The target is ThiS, a small bacterial sulfur-carrier protein involved in thiamine biosynthesis. The site on it combined strand and helix surfaces with neighbouring loops and the C-terminal tail, and mixed hydrophobic side chains with charged ones. The binder was an antibody Fv.

Target sequence: MIIVVNGKEVETSETGISIMGFINSKGLCPEQVVVEHNGQVVECEQWEQIKLQDNDHLEVLRFVGGG

Starting design: VH: QVQLVQSGAELKKPGASVKLSCKASGYTFTVEALSWVKQATGQGLEWIGEIALKFDLAYYNEKFKGRATLTADKSTSTAYMELRSLRSEDSAVYFCARDDVFEHETIWGTGTTVTVSS VL: DIQMTQSPSSLSASVGDRVTITCKASDHVKDNLAWYQQKPGQAPRLLISGASNLATGVPSRFSGSGTGKDYTLTISSLQPEDFATYYCQQDRSAPVTFGGGTKVEIK

A model of the two together, with the target as the first chain:
């Protein structure tokens, strides 16, 4: 599966990974991360239910003060 | 090539304000958070805060809250830090910095020296 | 706020020496710990991120280790260009805080 993260193509070996699964796989602290999925800001409580699809666009920004 | 170019040195009197600029080039400006850091002469580093323009977010160290304002202009790829009610202890070099959370990389600006004297 | 206690505050060493700098956090930083090098008149340079990840372009003589609250920067064989001040930094919790710095002087 290929997705676009912060404007760069990223290949994942895991199909059906959730946004939460992706954030955790990168070692990021969920409370410090802001996510926009396909143009929409998505709240942390939604991340486990949202499964990434081929050609999805993520904007992932780490903001130490929290989102 | 990613660069953060900061504005030139400032000489100010107590009670004045200063607005420092940090111009980004070589990447899409709004993708990452941008931080501001103070270093007084011969001293350690002190985080002022961070801004993420895309998400309309700014967060401030409590020590600077009420005096510091972080803004940015997407059209010029420039971030700003304004510091009001200047005191002699605000004399320092001020840096902007950008983390790439995925690439183990931090890009620092060139620094701007602010001198506050009567 | 998470306080970062860095030691020693300064040290003198010879070229070729192994140098160890420690950083103790007042609370868990869960490997959200970076090490910076700064030379006079320059911006800080990232050496280590995520407690142990070597930054791009940084020589392999630099390494980071530790977990929880206790972290270490090691320079395995000190070089003349390593004369600088070193800072640890946590970004687990805002405000981001730095250690007080370690000035490394070459004998």
């Amino acid at each position: 599966m290929i997705i676009v993260v912060n404007g760069k193509e990223v290949e994942t070996s895991e199909t059906g990974i959730s946004i939460m699964g992706f954030i955790n796989s990168k070692g990021l602290c969920p409370e410090q991360v802001v996510v926009e999925h396909n143009g929409q800001v998505v709240e942390c409580e939604q991340w486990e239910q949202i499964k990434l699809q081929d050609n999805d666009h993520l904007e992932v920004l780490r903001f130490v003060g929290g989102g | 090539q990613v660069q953060l170019v900061q504005s030139g040195a400032e000489l100010k009197k107590p009670g004045a304000s200063v607005k420092l600029s940090c111009k980004a080039s070589g990447y899409t400006f709004t993708v990452e958070a941008l931080s501001w850091v103070k270093q007084a002469t011969g001293q350690g580093l002190e985080w002022i805060g961070e801004i993420a323009l895309k998400f309309d977010l700014a967060y401030y160290n409590e020590k600077f809250k009420g005096r510091a304002t972080l803004t940015a202009d997407k059209s010029t790829s420039t971030a700003y830090m304004e510091l009001r009610s200047l005191r002699s202890e605000d004399s320092a070099v001020y840096f902007c910095a950008r983390d790439d959370v995925f690439e183990h990389e931090t890009i620092w600006g060139t620094g701007t020296t602010v001198t506050v004297s009567s | 706020d998470i306080q970062m206690t860095q030691s020693p505050s300064s040290l003198s060493a010879s070229v070729g020496d192994r140098v160890t700098i420690t950083c103790k956090a007042s609370d868990h930083v869960k490997d959200n710990l970076a090490w910076y090098q700064q030379k006079p008149g320059q911006a800080p340079r990232l050496l280590i991120s995520g407690a142990s990840n070597l930054a791009t372009g940084v020589p392999s003589r630099f390494s980071g280790s530790g977990t929880g609250k206790d972290y270490t920067l090691t320079i395995s064989s000190l070089q003349p260009e390593d004369f600088a001040t070193y800072y640890c930094q946590q970004d687990r919790s805002a405000p981001v805080t730095f250690g007080g710095g370690t000035k490394v002087e070459i004998k």

All structures and binding outcomes here were computed, and none was checked by experiment. Numbering runs sequentially along each chain. Binder residues are marked HC (heavy chain) or LC (light chain), and unmarked residues belong to the target. Each trial was built on, and compared with, the best design so far, called the template.

At the outset, HC CDR2 lay across target L61 and F63 and reached E36. HC CDR3 met the hydrophobic patch around target V5, L28 and V60, while LC CDR3 engaged Q32, R62 and V64.

The first trial, HC I51->P in CDR2, weakened predicted binding. The isoleucine had only grazed target F63, and the variant could not be placed reliably on the target. Proline restricts the backbone and lacks an amide hydrogen, so it may have disturbed the support for neighbouring contact residues.

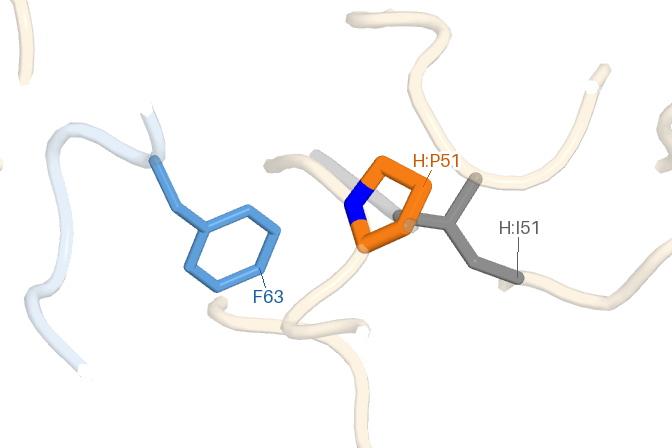
HC I51->P near target F63, with the variant laid onto the earlier design's pose; in the close-ups, old side chains are gray, new ones orange and target residues blue. Dashes in these pictures mark polar contacts in a single prediction; the text goes by what most predictions agree on, which may be fewer bonds.

Trial 2 paired HC Y59->T with LC R92->Q, and predicted binding was weaker. The threonine still lay against target F63 and G65, and the glutamine kept the backbone hydrogen bond to Q32, though HC A33 lost its contact with F63. A smaller side chain at HC 59 may have covered the tail less well, but neither substitution was tested alone.

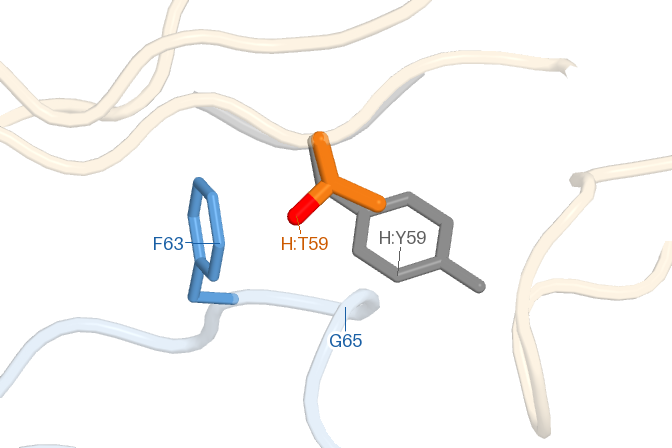
HC Y59->T with target F63 and G65.

In trial 3, HC F55->Y and HC D100->E together strengthened predicted binding. The phenylalanine had rested on target V34, E36, V41 and L61. Tyrosine kept all of these but V41 and added a hydrogen bond to E36, as suits a ring lying where a hydrophobic patch meets a carboxylate. HC 100 made no lasting contact with either side chain, which makes the hydroxyl the likelier explanation, though not a proven one. Both substitutions entered the template.

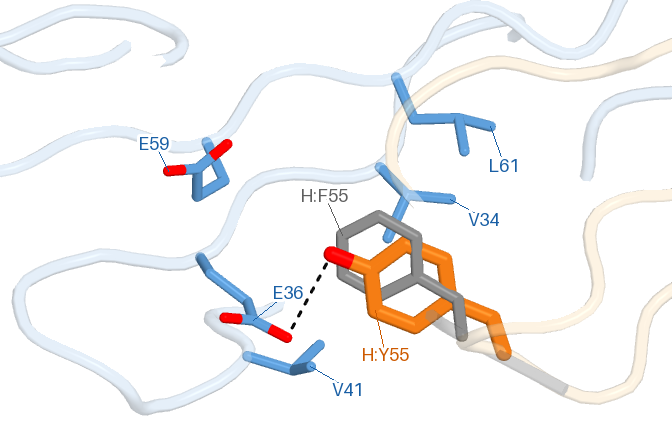
HC F55->Y with target V34, E36, V41, E59 and L61.

Trial 4 combined HC E32->Q and HC A33->P in CDR1 and left predicted binding about the same. The glutamate had only brushed target N6 and L61, whereas the glutamine hydrogen-bonded to the V60 backbone. Proline extended the alanine's contact with F63 to L61 and R62. These added contacts brought no net benefit, and the template was unchanged.

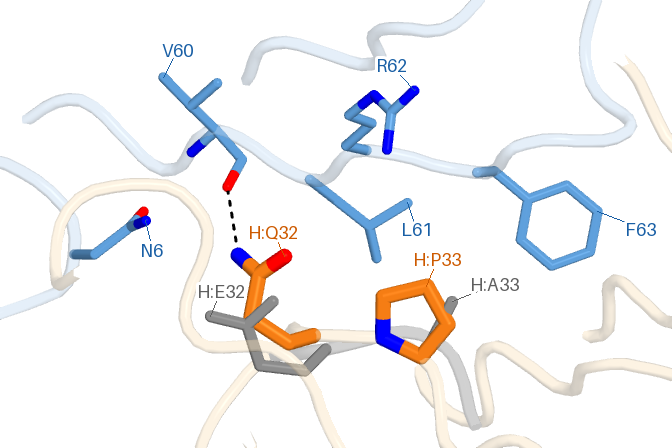
HC A33->P and HC E32->Q with target N6, V60, L61, R62 and F63.

With HC A52->D in trial 5, predicted binding was much weaker. The alanine's methyl group had sat against target L61 and F63, and the aspartate variant had no dependable pose. A carboxylate pressed between those hydrophobic side chains would probably lose its water without gaining a partner.

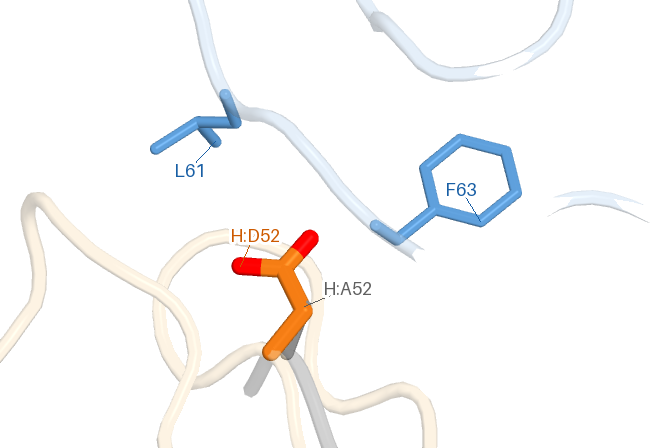
HC A52->D with target L61 and F63.

Trial 6 made HC A52->L and LC D91->Y, which gave much weaker predicted binding. Leucine still touched target L61 and F63, but HC A33 and HC L57 both came away from F63, suggesting crowding. The LC aspartate had formed a salt bridge with R62, made backbone hydrogen bonds to Q32 and R62, and touched V64. Tyrosine merely leaned on R62. Either substitution, or both, could have been responsible.

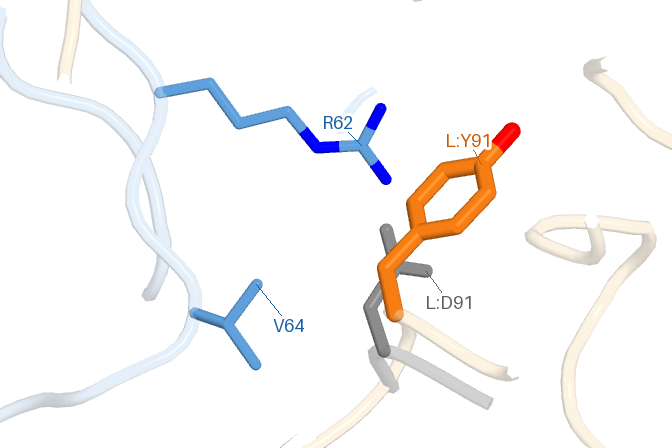
LC D91->Y with target R62 and V64.

HC E32->H and HC K54->R, in trial 7, made no appreciable difference to predicted binding. The histidine stayed at the fringe, just reaching target L61, and arginine reproduced the lysine's salt bridge to E36. Either positive side chain seemed to serve there, and the template stood.

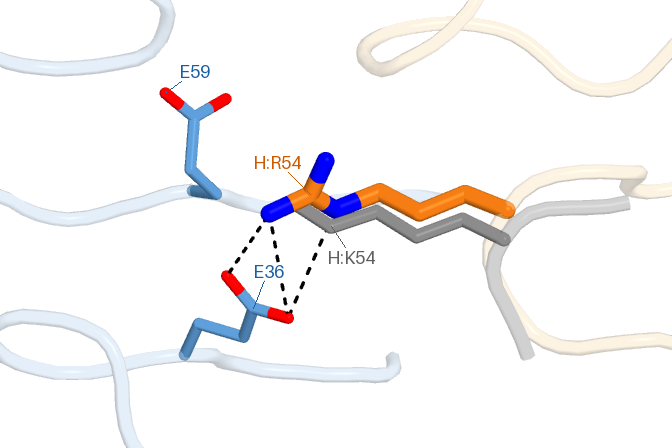
HC K54->R with target E36 and E59.

Trial 8 tested LC D91->R alone, and predicted binding weakened. The backbone hydrogen bond to target Q32 and the contact with V64 survived, but a positive charge now sat beside R62 in place of the salt bridge. LC N32 picked up a hydrogen bond to R62, while HC A33 lost F63. The simplest reading is that R62 favors an acidic partner at LC 91.

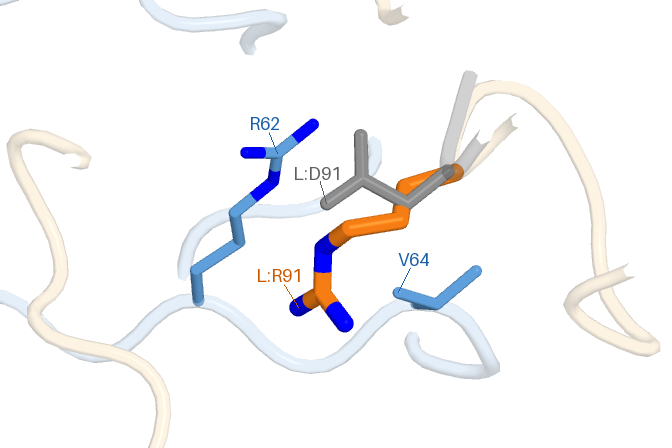
LC D91->R with target R62 and V64.

After HC I51->V in trial 9, predicted binding was essentially unchanged, as was the marginal contact with target F63. Valine is β-branched and hydrophobic like isoleucine, so its tolerance, set against the proline result, suggests a mainly structural role for this position. The template kept isoleucine.

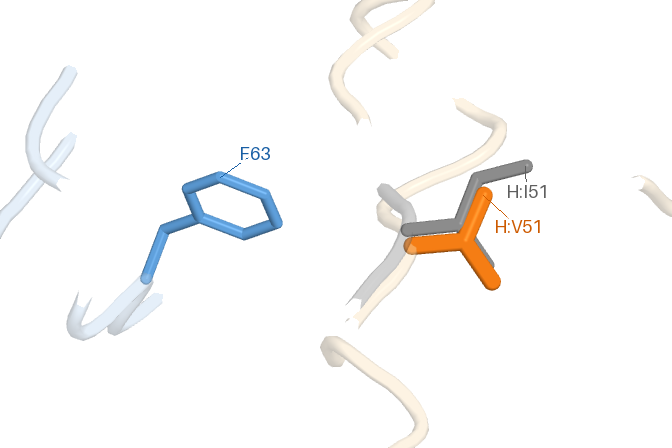
HC I51->V with target F63.

Trial 10 introduced HC L57->F and HC F102->W, and predicted binding came out weaker. HC 57 stayed on target F63. Tryptophan retained the phenylalanine's contacts with V5, K26, L28 and V60 and also reached F22, and HC E32 gained a hydrogen bond to N6. However, HC Y55 no longer packed against V34 and E36, and HC V101 left R62. One or both larger rings may have displaced their neighbours.

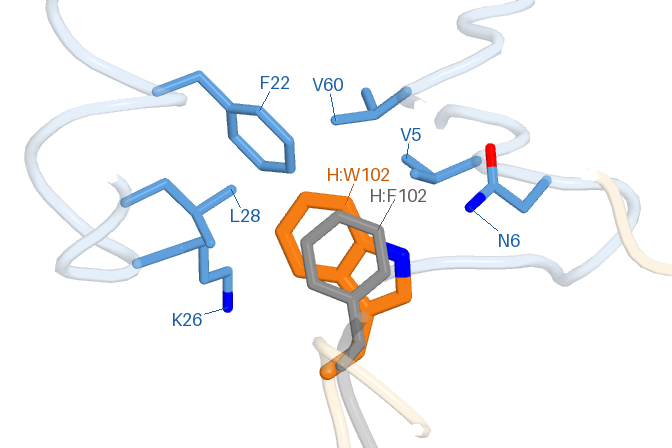
HC F102->W with target V5, N6, F22, K26, L28 and V60.

In trial 11, HC V31->Y with HC F102->S led to weaker predicted binding. Tyrosine settled against target N6 and E59, which valine had scarcely reached, but serine gave up the hydrophobic patch and only skimmed K8 and K26. HC K54 gained a salt bridge to E59, HC V101 shifted from R62 to V60, and LC D91 lost V64. Removing the CDR3 ring probably outweighed any gains, although the pairing leaves that uncertain.

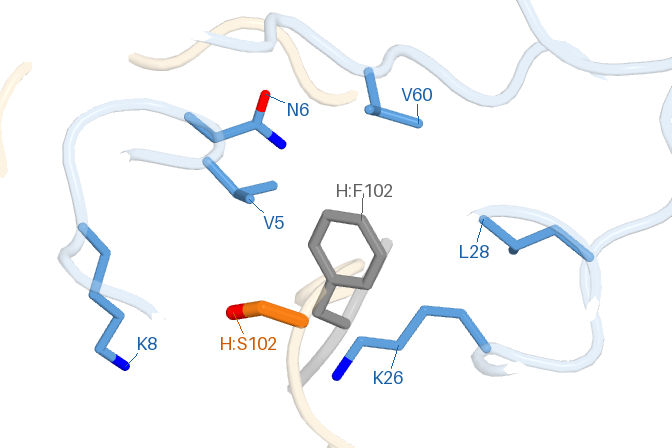
HC F102->S with target V5, N6, K8, K26, L28 and V60.

Trial 12 brought in HC A58->I and LC N32->W, and predicted binding was stronger. HC 58 remained on the margin of target F63. In LC CDR1, the asparagine had hardly touched Q32, whereas tryptophan packed against L28 and R62. An indole suits that spot, since it can cover a leucine and lie along an arginine. HC E100 also gained a hydrogen bond to N6 and HC V101 reached V60, while LC D91 lost its contacts with Q32 and V64. The tryptophan is the more plausible contributor, but it was not isolated, and both substitutions were carried forward.

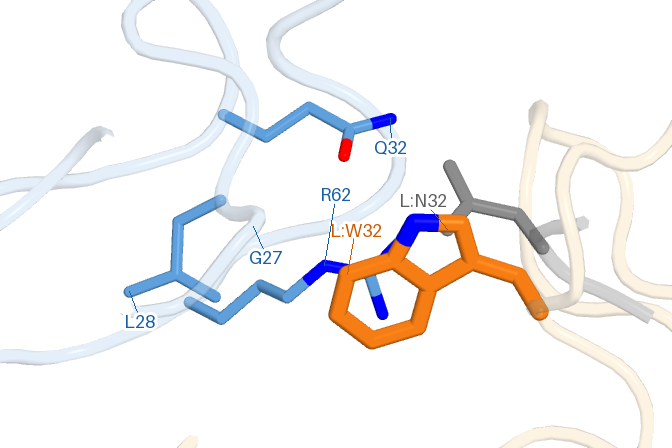
LC N32->W with target G27, L28, Q32 and R62.

HC V31->R, alone in trial 13, made predicted binding stronger. Valine had been only loosely near target E59, V60 and L61. Arginine formed a salt bridge with E59, packed along N6 and hydrogen-bonded to its backbone, so its length and charge apparently put an underused position to work. HC F102 shifted from N6 to F22, and the recent contacts of HC E100 with N6 and HC V101 with V60 disappeared. The arginine joined the template.

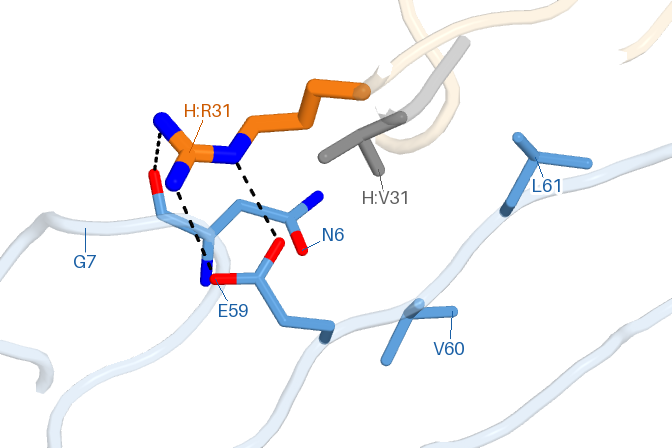
HC V31->R with target N6, G7, E59, V60 and L61.

Trial 14 combined HC A33->Y with HC L57->I, and predicted binding became far weaker. Tyrosine packed on target L61, which the alanine by now only brushed, and isoleucine kept the leucine's contact with F63. But HC A52 lost both L61 and F63, and HC F102 moved from F22 back to N6. A hydrogen bond from HC E100 to N6 and a salt bridge from HC E103 to K8 did not compensate. The bulky ring may have wedged CDR2 off the target, though the isoleucine could also have contributed.

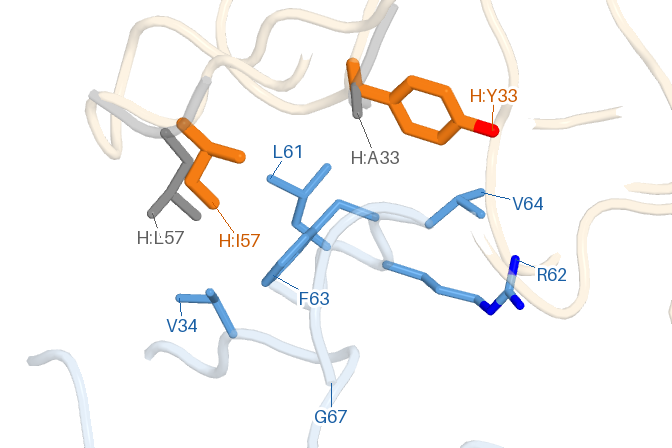
HC A33->Y and HC L57->I with target V34, L61, R62, F63, V64 and G67.

For HC E50->T with HC V101->T in trial 15, predicted binding was much weaker. The glutamate had lain against target F63 and V64 and hydrogen-bonded to the backbone of V64 and G65, whereas the shorter threonine kept only F63. At HC 101, threonine retained L28 and R62 and added V60, L61 and a hydrogen bond to the R62 backbone. Losing the hold on the tail seems the likelier cause, but the two effects were not separated.

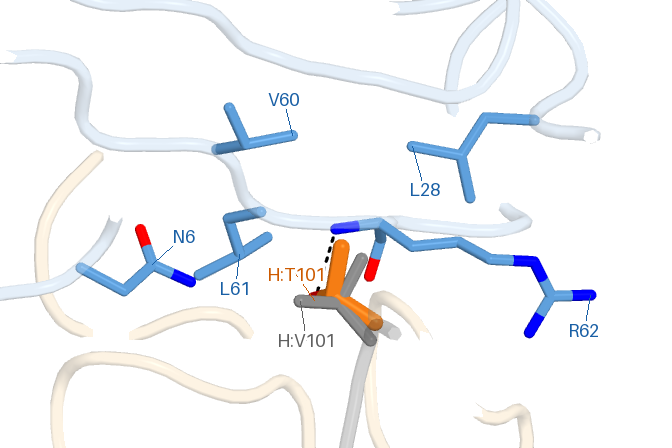
HC V101->T with target N6, L28, V60, L61 and R62.

Trial 16 made HC R31->H and LC W32->E, and greatly weakened predicted binding. Histidine lost the arginine's bonds to target N6 and E59, barely reaching E59 and L61. The glutamate formed a salt bridge with R62, and LC D91 regained its backbone hydrogen bond to Q32, but the tryptophan's packing on L28 and R62 was gone. A second acid beside R62 did not make up for the combined losses.

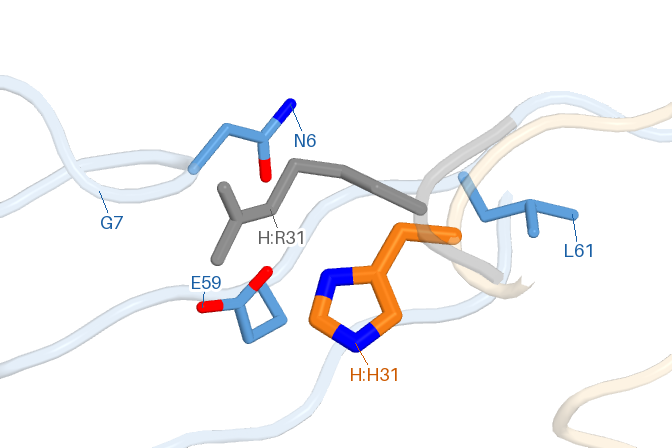
HC R31->H with target N6, G7, E59 and L61.

In trial 17, HC A52->S and HC V101->I left predicted binding far weaker. Serine lost target F63 and only grazed L61, while isoleucine added V60 to the valine's contacts with L28 and R62. The isoleucine cannot be excluded as a cause, but the result fits the aspartate and leucine variants in suggesting that HC 52 has to be both small and nonpolar.

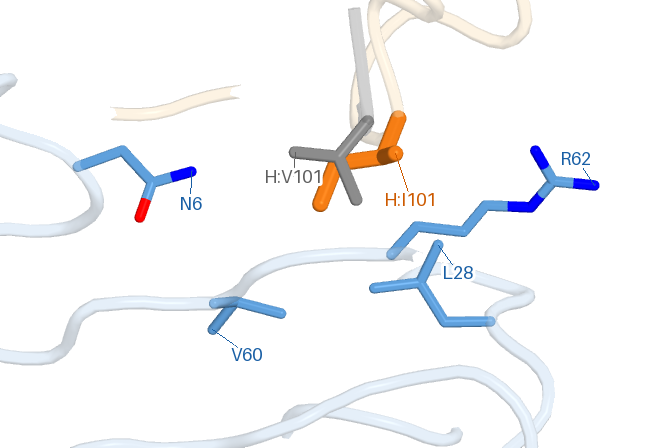
HC V101->I with target N6, L28, V60 and R62.

The best design overall was the template from trial 13, carrying HC V31->R, HC F55->Y, HC A58->I, HC D100->E and LC N32->W. Its modelled interface was confident, and its predicted binding was much stronger than that of the starting design.

Final design: VH: QVQLVQSGAELKKPGASVKLSCKASGYTFTREALSWVKQATGQGLEWIGEIALKYDLIYYNEKFKGRATLTADKSTSTAYMELRSLRSEDSAVYFCARDEVFEHETIWGTGTTVTVSS VL: DIQMTQSPSSLSASVGDRVTITCKASDHVKDWLAWYQQKPGQAPRLLISGASNLATGVPSRFSGSGTGKDYTLTISSLQPEDFATYYCQQDRSAPVTFGGGTKVEIK

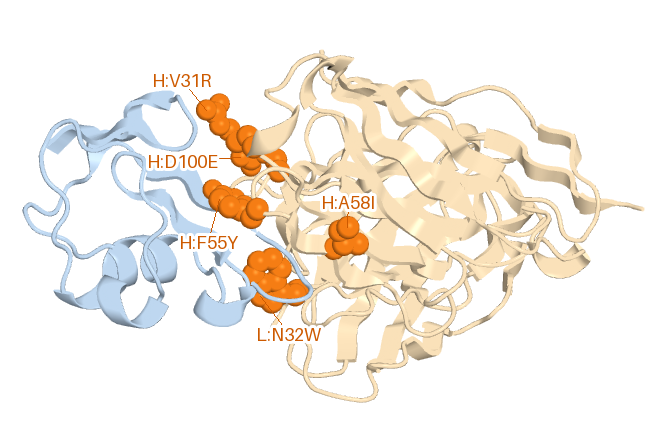
The whole final complex, with the target pale blue, the binder pale orange and side chains that differ from the start as orange spheres.

For this target, the predictions favor close hydrophobic packing bordered by matched charges. Target L61 and F63 are best met by alanine at HC 52, with HC L57 and HC Y59 also covering F63. The patch around V5, F22, L28 and V60 suits phenylalanine at HC 102, while L28 and R62 suit HC V101 and tryptophan at LC 32. Among the polar partners, the predictions favor arginine at HC 31 for N6 and E59, tyrosine at HC 55 and a positive side chain at HC 54 for E36, aspartate at LC 91 for R62, and glutamate at HC 50 for the tail backbone. The clearest things to avoid are an acid at HC 52, a positive charge at LC 91 and proline at HC 51. Paired substitutions also argue, less firmly, against added bulk at HC 52, a large ring at HC 33, and shrinking HC 50 or HC 102. Extra contacts often failed to strengthen predicted binding when established ones were lost alongside them.